Scientist: The target is a LytTR family DNA-binding domain-containing protein from Bacillales.

Target sequence: MLIQLSDIEVITSLGHLSQISTSEGKKYYFNKKLKELTYLEKHLFYRINQSTILNVDDIISFNVSANSRLEVVTKKQNTYLVSRHYAKNIKERLS

Starting nanobody, numbered straight along the chain: QVQLQESGGGLVQPGGSLRLSCAASGTTYVIVLMGWYRQAPGKERELVASIRYDGRAKYAESVEGRFTISRDNVKNTLYLQMNSLKPEDTAMYYCRDYGSQSWGQGTQVTVSS

In silico complex, binder last:
Amino acid sequence: MLIQLSDIEVITSLGHLSQISTSEGKKYYFNKKLKELTYLEKHLFYRINQSTILNVDDIISFNVSANSRLEVVTKKQNTYLVSRHYAKNIKERLS
Amino acid sequence: QVQLQESGGGLVQPGGSLRLSCAASGTTYVIVLMGWYRQAPGKERELVASIRYDGRAKYAESVEGRFTISRDNVKNTLYLQMNSLKPEDTAMYYCRDYGSQSWGQGTQVTVSS
């Protein structure tokens, strides 16, 4: 199985597995937890909460909500809420 | 909701230049990805160039080296500098905000002797 990193939108926890979703909506499953995938390219993939790693190059817009939470929208029009702990690094990467 | 207004189109001879502008207003979010598309009569709308908020740009092969996309993040304005224009560049040019999937009304570029 060959997946180009640039085609990945998001990686999420799914029990003991990780689900990899591409920008075109294809889903792949790895028998590894998110923490075991930390070797993925760090410049492209940023954690946004405890269960989710996002490809920041897939982001097409962002907004700061009324609760000062960062919301990001990806190419497939999915919206993700970024936890405050992770938001600074993502905002800096997008600027 | 975002409003996109293109300008700068016109009639020009082959080898000439034009600069297109697109003013974005009414947005409540930061637009990360914007682009220029064009549509010639009888053809599908095609991507010409796109640019991210951080300045990284991509170009269609047919325009690379001749066109330059840029943006002013303070004015929320997108630009397309078009040099060495050819008759095949004749089209209606549209600005796009990918976040809202919005299009402008378009500005006509005609390259003819």

Every structure and every effect on binding discussed here is computed, not measured, and may be mistaken.

The first variant has two mutations, valine in place of Ile31 in CDR1 and phenylalanine in place of Arg56 in CDR2. What do the old residues do?

Colleague: Ile31 makes only marginal contact with the target's Ile60. Arg56 forms a salt bridge with the target's Asp57, though it also sits near the like-charged Arg93. Predicted affinity falls sharply, and the starting design remains the best design so far. The model offers no trustworthy pose, so there are no new contacts to read. Phenylalanine cannot replace the charge that pairs with Asp57, which may be part of the problem.

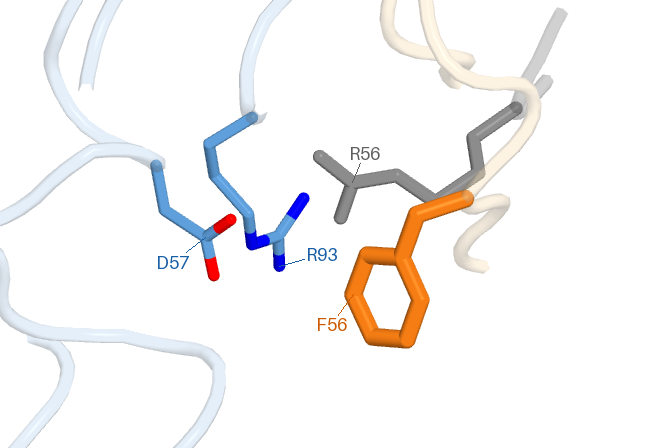
Close-up of phenylalanine in place of Arg56, with the target's Asp57 and Arg93; the old side chain is gray, the new one orange and the target's residues blue. The close-ups each come from a single predicted structure, whose polar contacts are dashed; the text counts only contacts that most of the models share.

Scientist: Next, asparagine in place of Tyr29 in CDR1, with glutamate in place of Asp54 in CDR2.

Colleague: Tyr29 rests against the target's Ser61, while Asp54 only grazes Arg93, Leu94 and Ser95. This variant ranks lower in the predictions, so the best design so far is unchanged. Glu54 gains a salt bridge with the target's Arg93, and Asn29 shifts to Phe62 and Asn63. Against that, the binder's Arg52 loses its hydrogen bond to the backbone of Ile59. Perhaps the small, polar asparagine is a poor substitute for an aromatic ring, but the two mutations aren't separated.

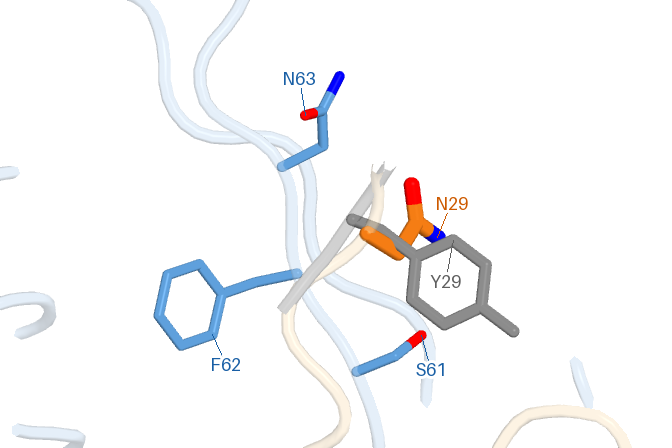
Close-up of asparagine in place of Tyr29, with the target's Ser61, Phe62 and Asn63.

Scientist: What about lysine in place of Arg56 and glutamine in place of Tyr98, the latter in CDR3?

Colleague: Arg56 again brings its salt bridge to Asp57. Tyr98 lies against the target's Ile60, and its backbone hydrogen-bonds to Gln77. The variant is predicted to weaken binding greatly, and it is not kept. Lys56 finds no lasting partner, and Gln98 makes only slight contact with Ile60 and Gln77. A polar chain is probably a weak match for greasy Ile60, though the lysine could share the blame.

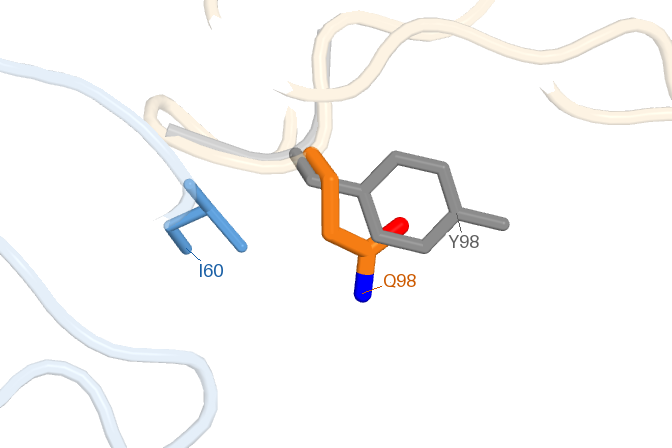
Close-up of glutamine in place of Tyr98, with the target's Ile60.

Scientist: Now methionine in place of Val30 in CDR1, and serine in place of Gln101 in CDR3.

Colleague: Val30 pairs backbone to backbone with the target's Phe62 and also touches its side chain. Gln101 lies against Gln77. There is a large predicted loss, leaving the best design so far as it was. Met30 keeps the backbone pairing, but its side chain moves over to the target's Lys91 and Leu94. Ser101 reaches nothing steadily, plausibly because it is shorter. Which change costs more is unclear.

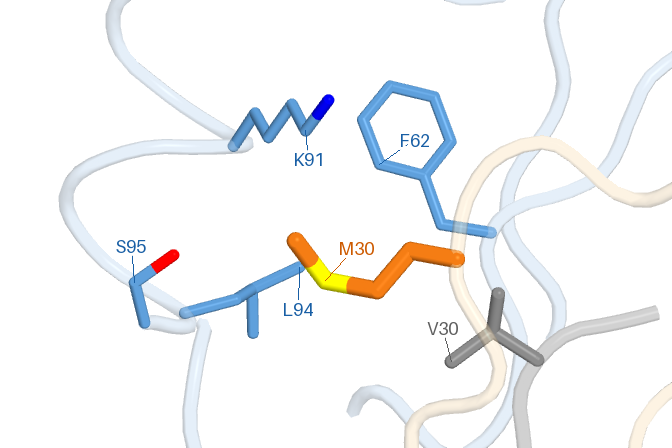
Close-up of methionine in place of Val30, with the target's Phe62, Lys91, Leu94 and Ser95.

Scientist: Then isoleucine in place of Val32 in CDR1, together with tryptophan in place of Tyr98.

Colleague: Val32 is central: it touches the target's Ile59, Ile60, Ser61 and Phe62, and pairs with Ile60 through the backbone. Tyr98 has the Ile60 and Gln77 contacts already described. Predicted affinity decreases, and neither mutation is carried forward. Ile32 retains all of valine's contacts. Trp98 still covers Ile60 but loses the backbone hydrogen bond to Gln77, so the larger ring may not fit as well.

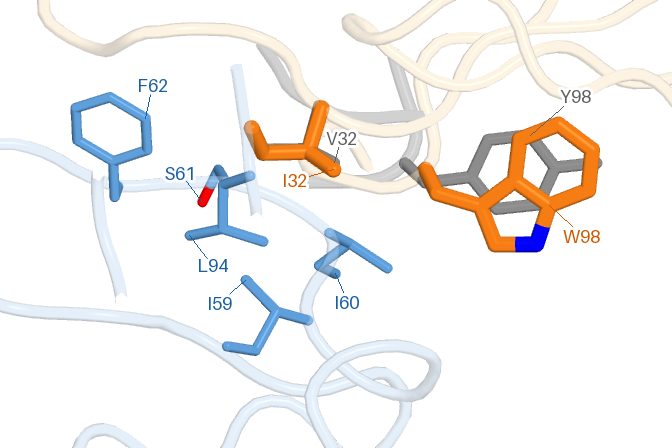
Close-up of isoleucine in place of Val32 and tryptophan in place of Tyr98, with the target's Ile59, Ile60, Ser61, Phe62 and Leu94.

Scientist: Staying in CDR3, suppose valine goes in place of Tyr98 and glutamate in place of Gln101.

Colleague: Those are the residues touching Ile60 and Gln77. The variant ranks lower by prediction, and the best design so far stands. Neither new side chain holds a steady contact with the target, and the binder's Leu33 loses both its packing on Ile60 and its backbone pairing there. Valine is probably too small to cover what the tyrosine ring covered.

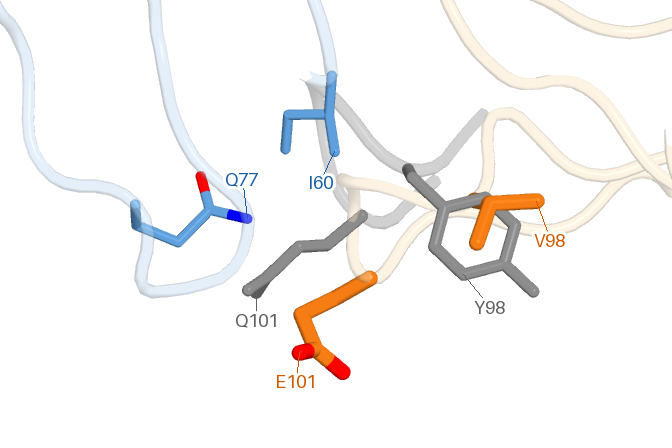
Close-up of valine in place of Tyr98 and glutamate in place of Gln101, with the target's Ile60 and Gln77.

Scientist: Isoleucine in place of Tyr29, and methionine in place of Arg52 in CDR2?

Colleague: Tyr29 touches Ser61. Arg52 does more: its side chain hydrogen-bonds to the backbone of the target's Val56, Asp57 and Ile59, and it packs on Asp57. Predicted affinity drops a long way, so both mutations are set aside. No reliable pose emerges. Methionine lacks arginine's charge and hydrogen-bonding ability, a likely contributor to the loss.

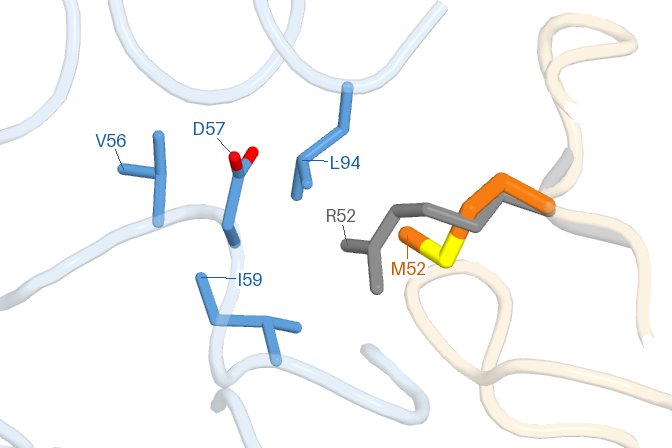
Close-up of methionine in place of Arg52, with the variant laid onto the earlier design's pose and the target's Val56, Asp57, Ile59 and Leu94 drawn.

Scientist: Two neighbours in CDR2 come next: tryptophan in place of Tyr53 and serine in place of Asp54.

Colleague: Tyr53 leans on the target's Ser95, and Asp54 lies at the edge of Arg93, Leu94 and Ser95. Binding is predicted to weaken severely, and the best design so far does not change. The model can't settle on a pose. Serine removes a negative charge near Arg93, and tryptophan adds bulk; either could hurt, and nothing here tells them apart.

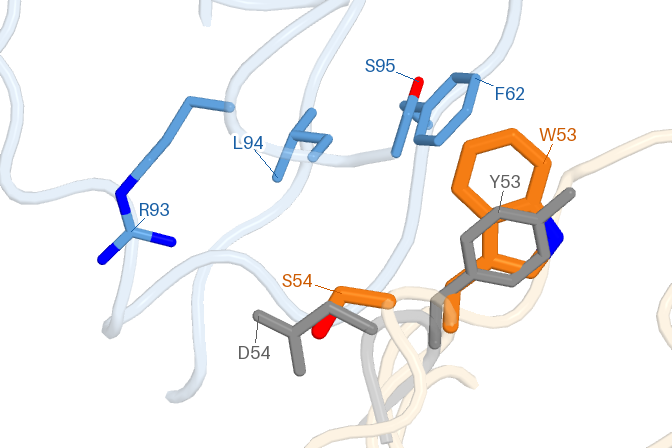
Close-up of tryptophan in place of Tyr53 and serine in place of Asp54, with the target's Phe62, Arg93, Leu94 and Ser95.

Scientist: How about alanine in place of Val30 and glycine in place of Arg52?

Colleague: Val30 has its pairing and packing with Phe62, and Arg52 its hydrogen bonds around Asp57. The outcome is a predicted loss, and the variant is dropped. Ala30 keeps both contacts with Phe62. Gly52 has no side chain and contacts nothing steadily. The binder's Tyr29 picks up Phe62, Glu71 and Val73, but Leu33 lets go of Ile60 and Tyr53 of Ser95. Losing arginine's hydrogen bonds is the likeliest cause.

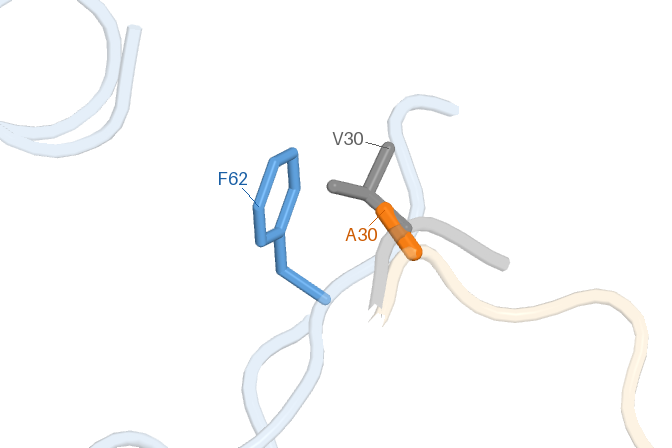
Close-up of alanine in place of Val30, with the target's Phe62.

Scientist: Next are two mutations that preserve charge, glutamate in place of Asp54 and lysine in place of Arg56.

Colleague: Asp54 has only its faint contacts near Arg93, while Arg56 holds the salt bridge to Asp57. Predicted affinity stays about level, and with no gain the best design so far is retained. Glu54 forms a salt bridge with the target's Arg93 and touches Ser95, but also sits near the like-charged Asp57. Lys56 keeps the bridge to Asp57. Preserving both charges probably explains why little changes.

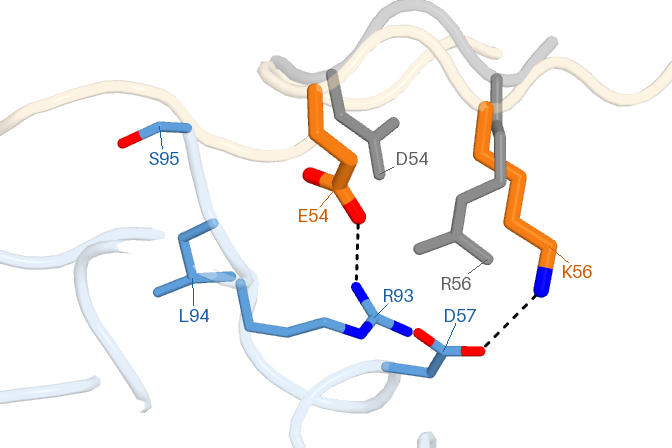
Close-up of glutamate in place of Asp54 and lysine in place of Arg56, with the target's Asp57, Arg93, Leu94 and Ser95.

Scientist: Tyrosine in place of Val32, with tryptophan in place of Arg52.

Colleague: That alters both the valine in the middle of the Ile59 to Phe62 stretch and the arginine bonded to the backbone of Val56, Asp57 and Ile59. The variant ranks far lower in the predictions and goes no further. It yields no dependable pose. Tyrosine is much larger than valine, and tryptophan carries no charge, so either mutation could plausibly be harmful.

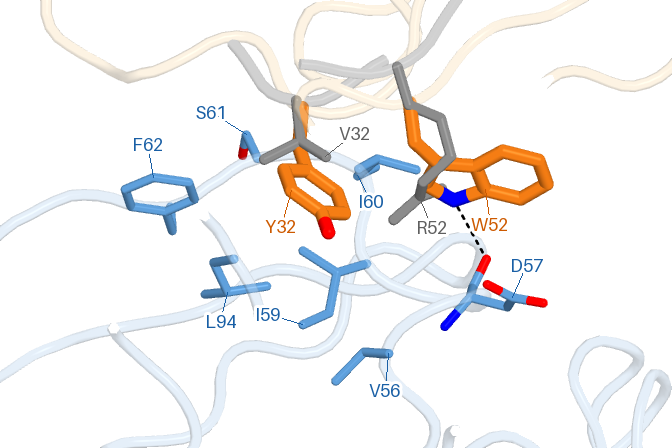
Close-up of tyrosine in place of Val32 and tryptophan in place of Arg52, with the target's Val56, Asp57, Ile59, Ile60, Ser61, Phe62 and Leu94.

Scientist: A gentler-looking pair: isoleucine in place of both Val30 and Val32.

Colleague: Both valines pair with the target through their backbones, Val30 with Phe62 and Val32 with Ile60. The predicted loss is large, and both valines stay. Yet the contacts hardly move: Ile30 keeps its own, and Ile32 merely exchanges Phe62 for Leu94. They don't explain a drop of this size.

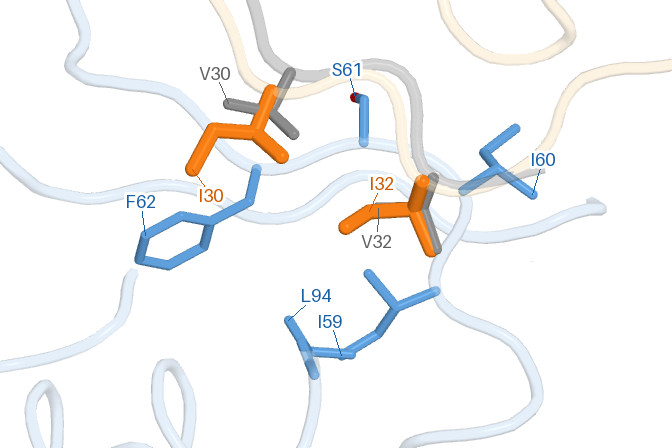
Close-up of isoleucine in place of Val30 and Val32, with the target's Ile59, Ile60, Ser61, Phe62 and Leu94.

Scientist: And threonine in place of Val32, plus aspartate in place of Gly99 in CDR3?

Colleague: Val32 is the well-buried contact, whereas Gly99 just skims Ile60, Ser61 and Gln77. Predicted affinity falls heavily, and the best design so far survives. No pose can be trusted. Both mutations bring polarity, and aspartate a charge, close to the target's isoleucines, which may be unfavorable.

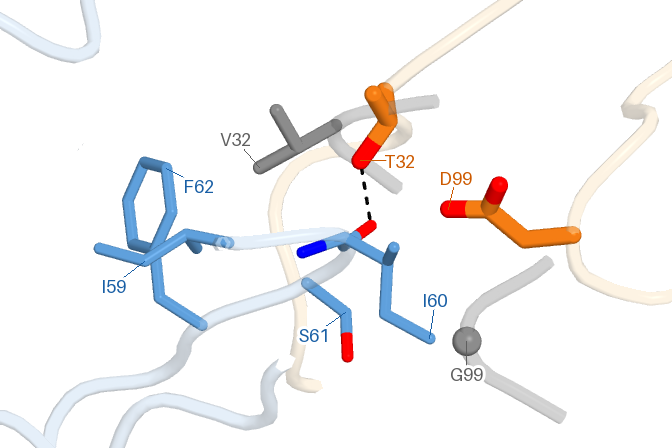
Close-up of threonine in place of Val32 and aspartate in place of Gly99, with the target's Ile59, Ile60, Ser61 and Phe62.

Scientist: Glycine in place of Leu33 in CDR1, with lysine in place of Gln101.

Colleague: Leu33 packs on the target's Ile60 and pairs with its backbone; Gln101 touches Gln77. Binding is predicted to be much weaker, so this variant is discarded. Again there is no confident placement. Glycine gives up leucine's whole hydrophobic side chain, a probable part of the loss.

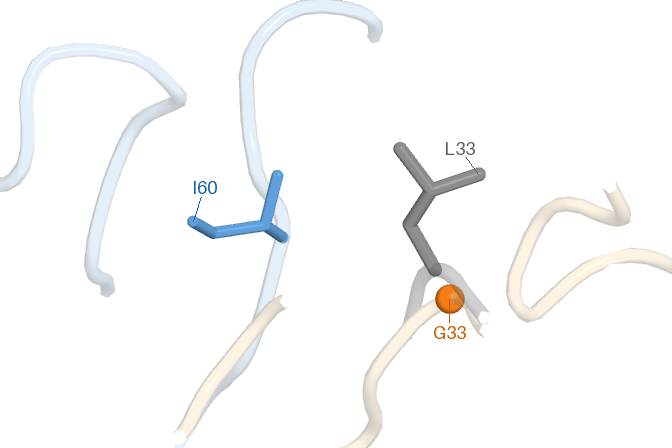
Close-up of glycine in place of Leu33, with the variant laid onto the earlier design's pose and the target's Ile60 drawn.

Scientist: Now tyrosine in place of Val30 and methionine in place of Tyr53.

Colleague: Val30 pairs with and packs on Phe62, and Tyr53 touches Ser95. This variant ranks higher in the predictions and becomes the best design so far, so both mutations carry forward. Tyr30 keeps the backbone pairing and the packing on Phe62, and Met53 moves from Ser95 to Phe62 as well. More hydrophobic and aromatic cover over that phenylalanine is a reasonable explanation, with the credit shared.

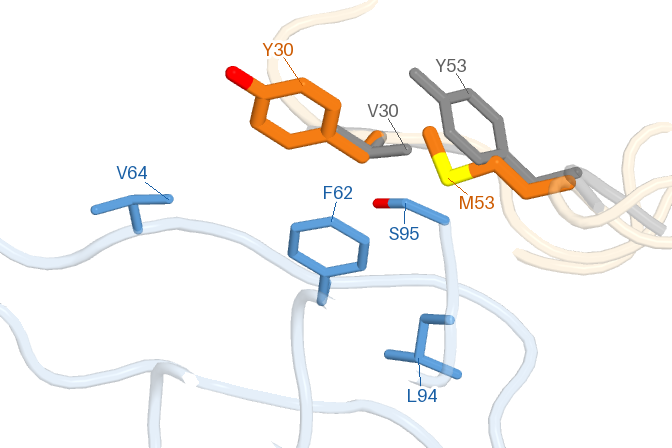
Close-up of tyrosine in place of Val30 and methionine in place of Tyr53, with the target's Phe62, Val64, Leu94 and Ser95.

Scientist: Building on that, histidine in place of Tyr30 and leucine in place of Tyr98.

Colleague: Tyr30 now sits on Phe62, and Tyr98 packs on Ile60. Predicted affinity falls steeply, and the design with Tyr30 and Met53 is kept. His30 holds the same contacts as tyrosine. Leu98, however, barely reaches Ile60 and Gln77, so the missing aromatic ring at 98 is the more visible weakness.

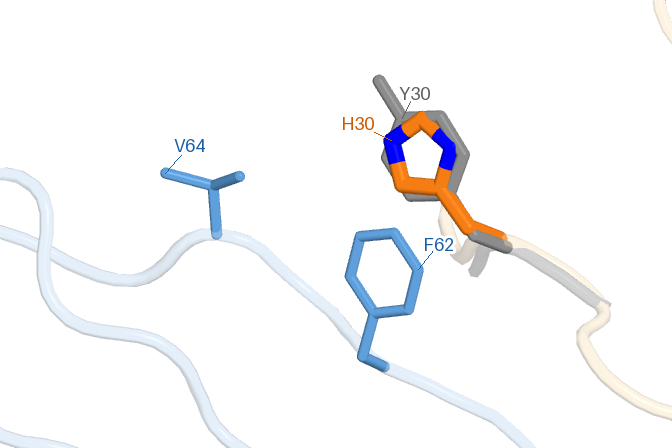
Close-up of histidine in place of Tyr30, with the target's Phe62 and Val64.

Scientist: What if phenylalanine goes in place of both Tyr30 and Leu33?

Colleague: Tyr30 covers Phe62, and Leu33 both packs on Ile60 and pairs with its backbone. The result is a large predicted loss, and neither mutation is adopted. Phe30 reproduces tyrosine's contacts. Phe33 still packs on Ile60 but loses the backbone pairing, perhaps because the bulkier ring disturbs the fit.

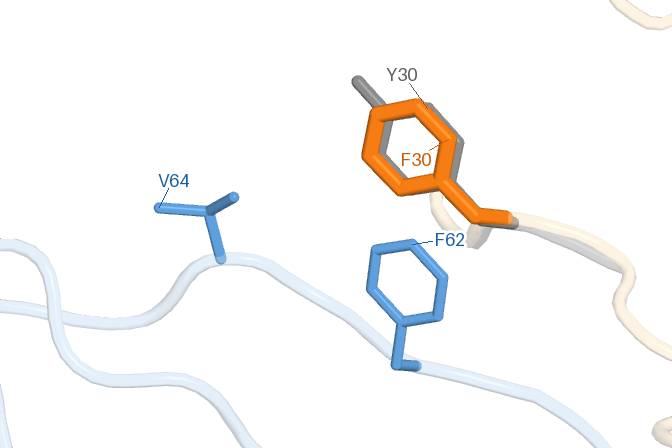
Close-up of phenylalanine in place of Tyr30, with the target's Phe62 and Val64.

Scientist: In CDR3, phenylalanine in place of Tyr98 and serine in place of Gly99.

Colleague: Tyr98 packs on Ile60, with Gly99 just brushing Ile60, Ser61 and Gln77. The variant is predicted to strengthen binding and replaces the best design so far. Phe98 stays on Ile60, and Ser99 now packs there too. Tyr29 also reaches the target's Asn63, while Gln101 lets go of Gln77. Phenylalanine keeps the ring without the polar hydroxyl, which may suit Ile60, but serine could be contributing just as much.

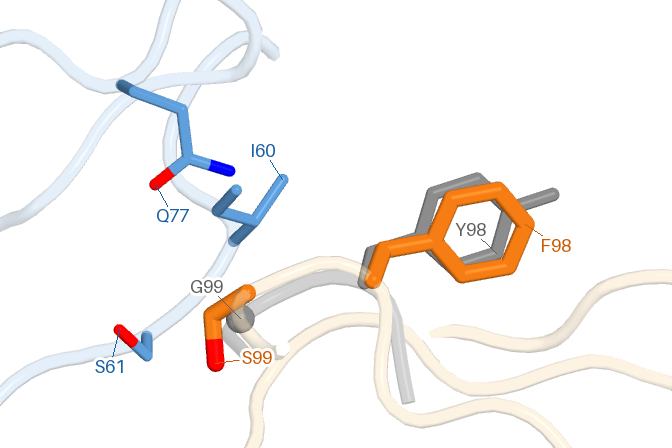
Close-up of serine in place of Gly99 and phenylalanine in place of Tyr98, with the target's Ile60, Ser61 and Gln77.

Scientist: On top of that, tyrosine in place of Val32 and asparagine in place of Phe98?

Colleague: Val32 now touches Leu94 as well as Ile59 through Phe62, and Phe98 covers Ile60. Predicted affinity plunges, and both mutations are rejected. There is no believable pose. A bulky residue at 32 and a polar one at 98 both seem ill-suited to this hydrophobic patch.

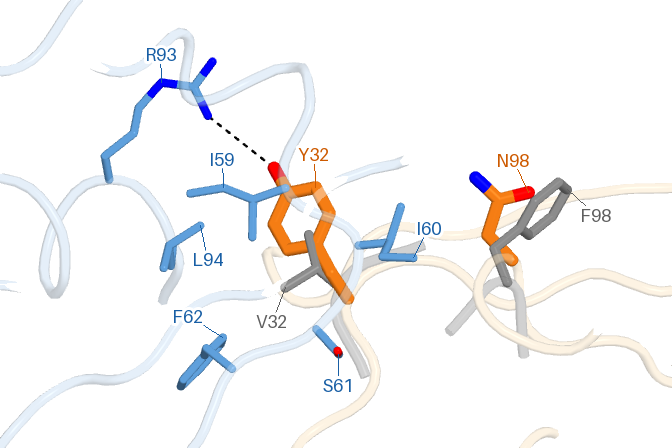
Close-up of tyrosine in place of Val32 and asparagine in place of Phe98, with the target's Ile59, Ile60, Ser61, Phe62, Arg93 and Leu94.

Scientist: So which design finishes on top?

Colleague: The one carrying Tyr30, Met53, Phe98 and Ser99, with a large predicted gain over the start.

Final design: QVQLQESGGGLVQPGGSLRLSCAASGTTYYIVLMGWYRQAPGKERELVASIRMDGRAKYAESVEGRFTISRDNVKNTLYLQMNSLKPEDTAMYYCRDFSSQSWGQGTQVTVSS

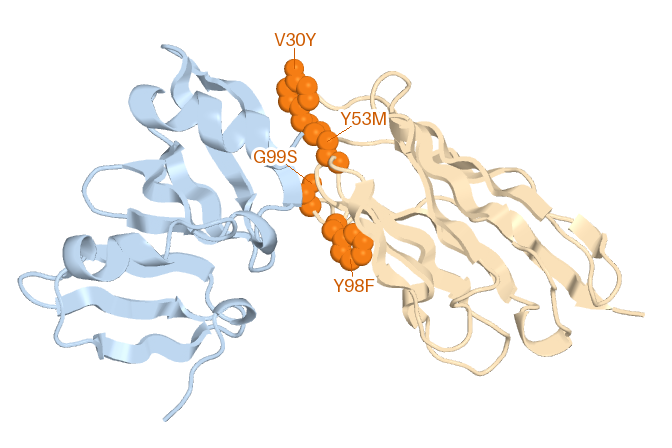
The whole final complex, with the target pale blue, the binder pale orange and the side chains that differ from the start shown as orange spheres.

Scientist: What does this target want from a binder?

Colleague: The predictions favor a CDR1 strand that pairs with the backbone of the target's Ile60 and Phe62. Within it, they favor a compact valine at 32: isoleucine, threonine and tyrosine all appear only in losing variants, though always with a second mutation. Leucine is favored at 33 over glycine or phenylalanine, with the same caveat. Tyrosine at 30 belongs to a winning pair, and keeping the Phe62 contact alone doesn't guarantee a good result. Tyr29 also looks worth keeping.

Scientist: And the other two loops?

Colleague: In CDR2, the predictions favor arginine at 52, for its hydrogen bonds to the target's backbone, and a positive charge at 56 facing Asp57. Lysine at 56 holds level in one pair but loses in another. A negative charge at 54 suits Arg93, and the final design has that salt bridge. Met53 shares its credit with Tyr30. In CDR3, position 98 wants an aromatic ring on Ile60, with phenylalanine in the best design; tryptophan, smaller aliphatic and polar replacements all sit in losing variants. Serine at 99 shares in a gain, whereas aspartate there shares in a loss. Gln101's contact seems dispensable, since the final design lacks it, yet no replacement tried there comes out ahead.

Scientist: What should be avoided?

Colleague: By these predictions, polar or oversized side chains against Ile59 and Ile60, and uncharged ones opposite Asp57. Because the mutations always come in pairs, each of these lessons is a lead to test singly.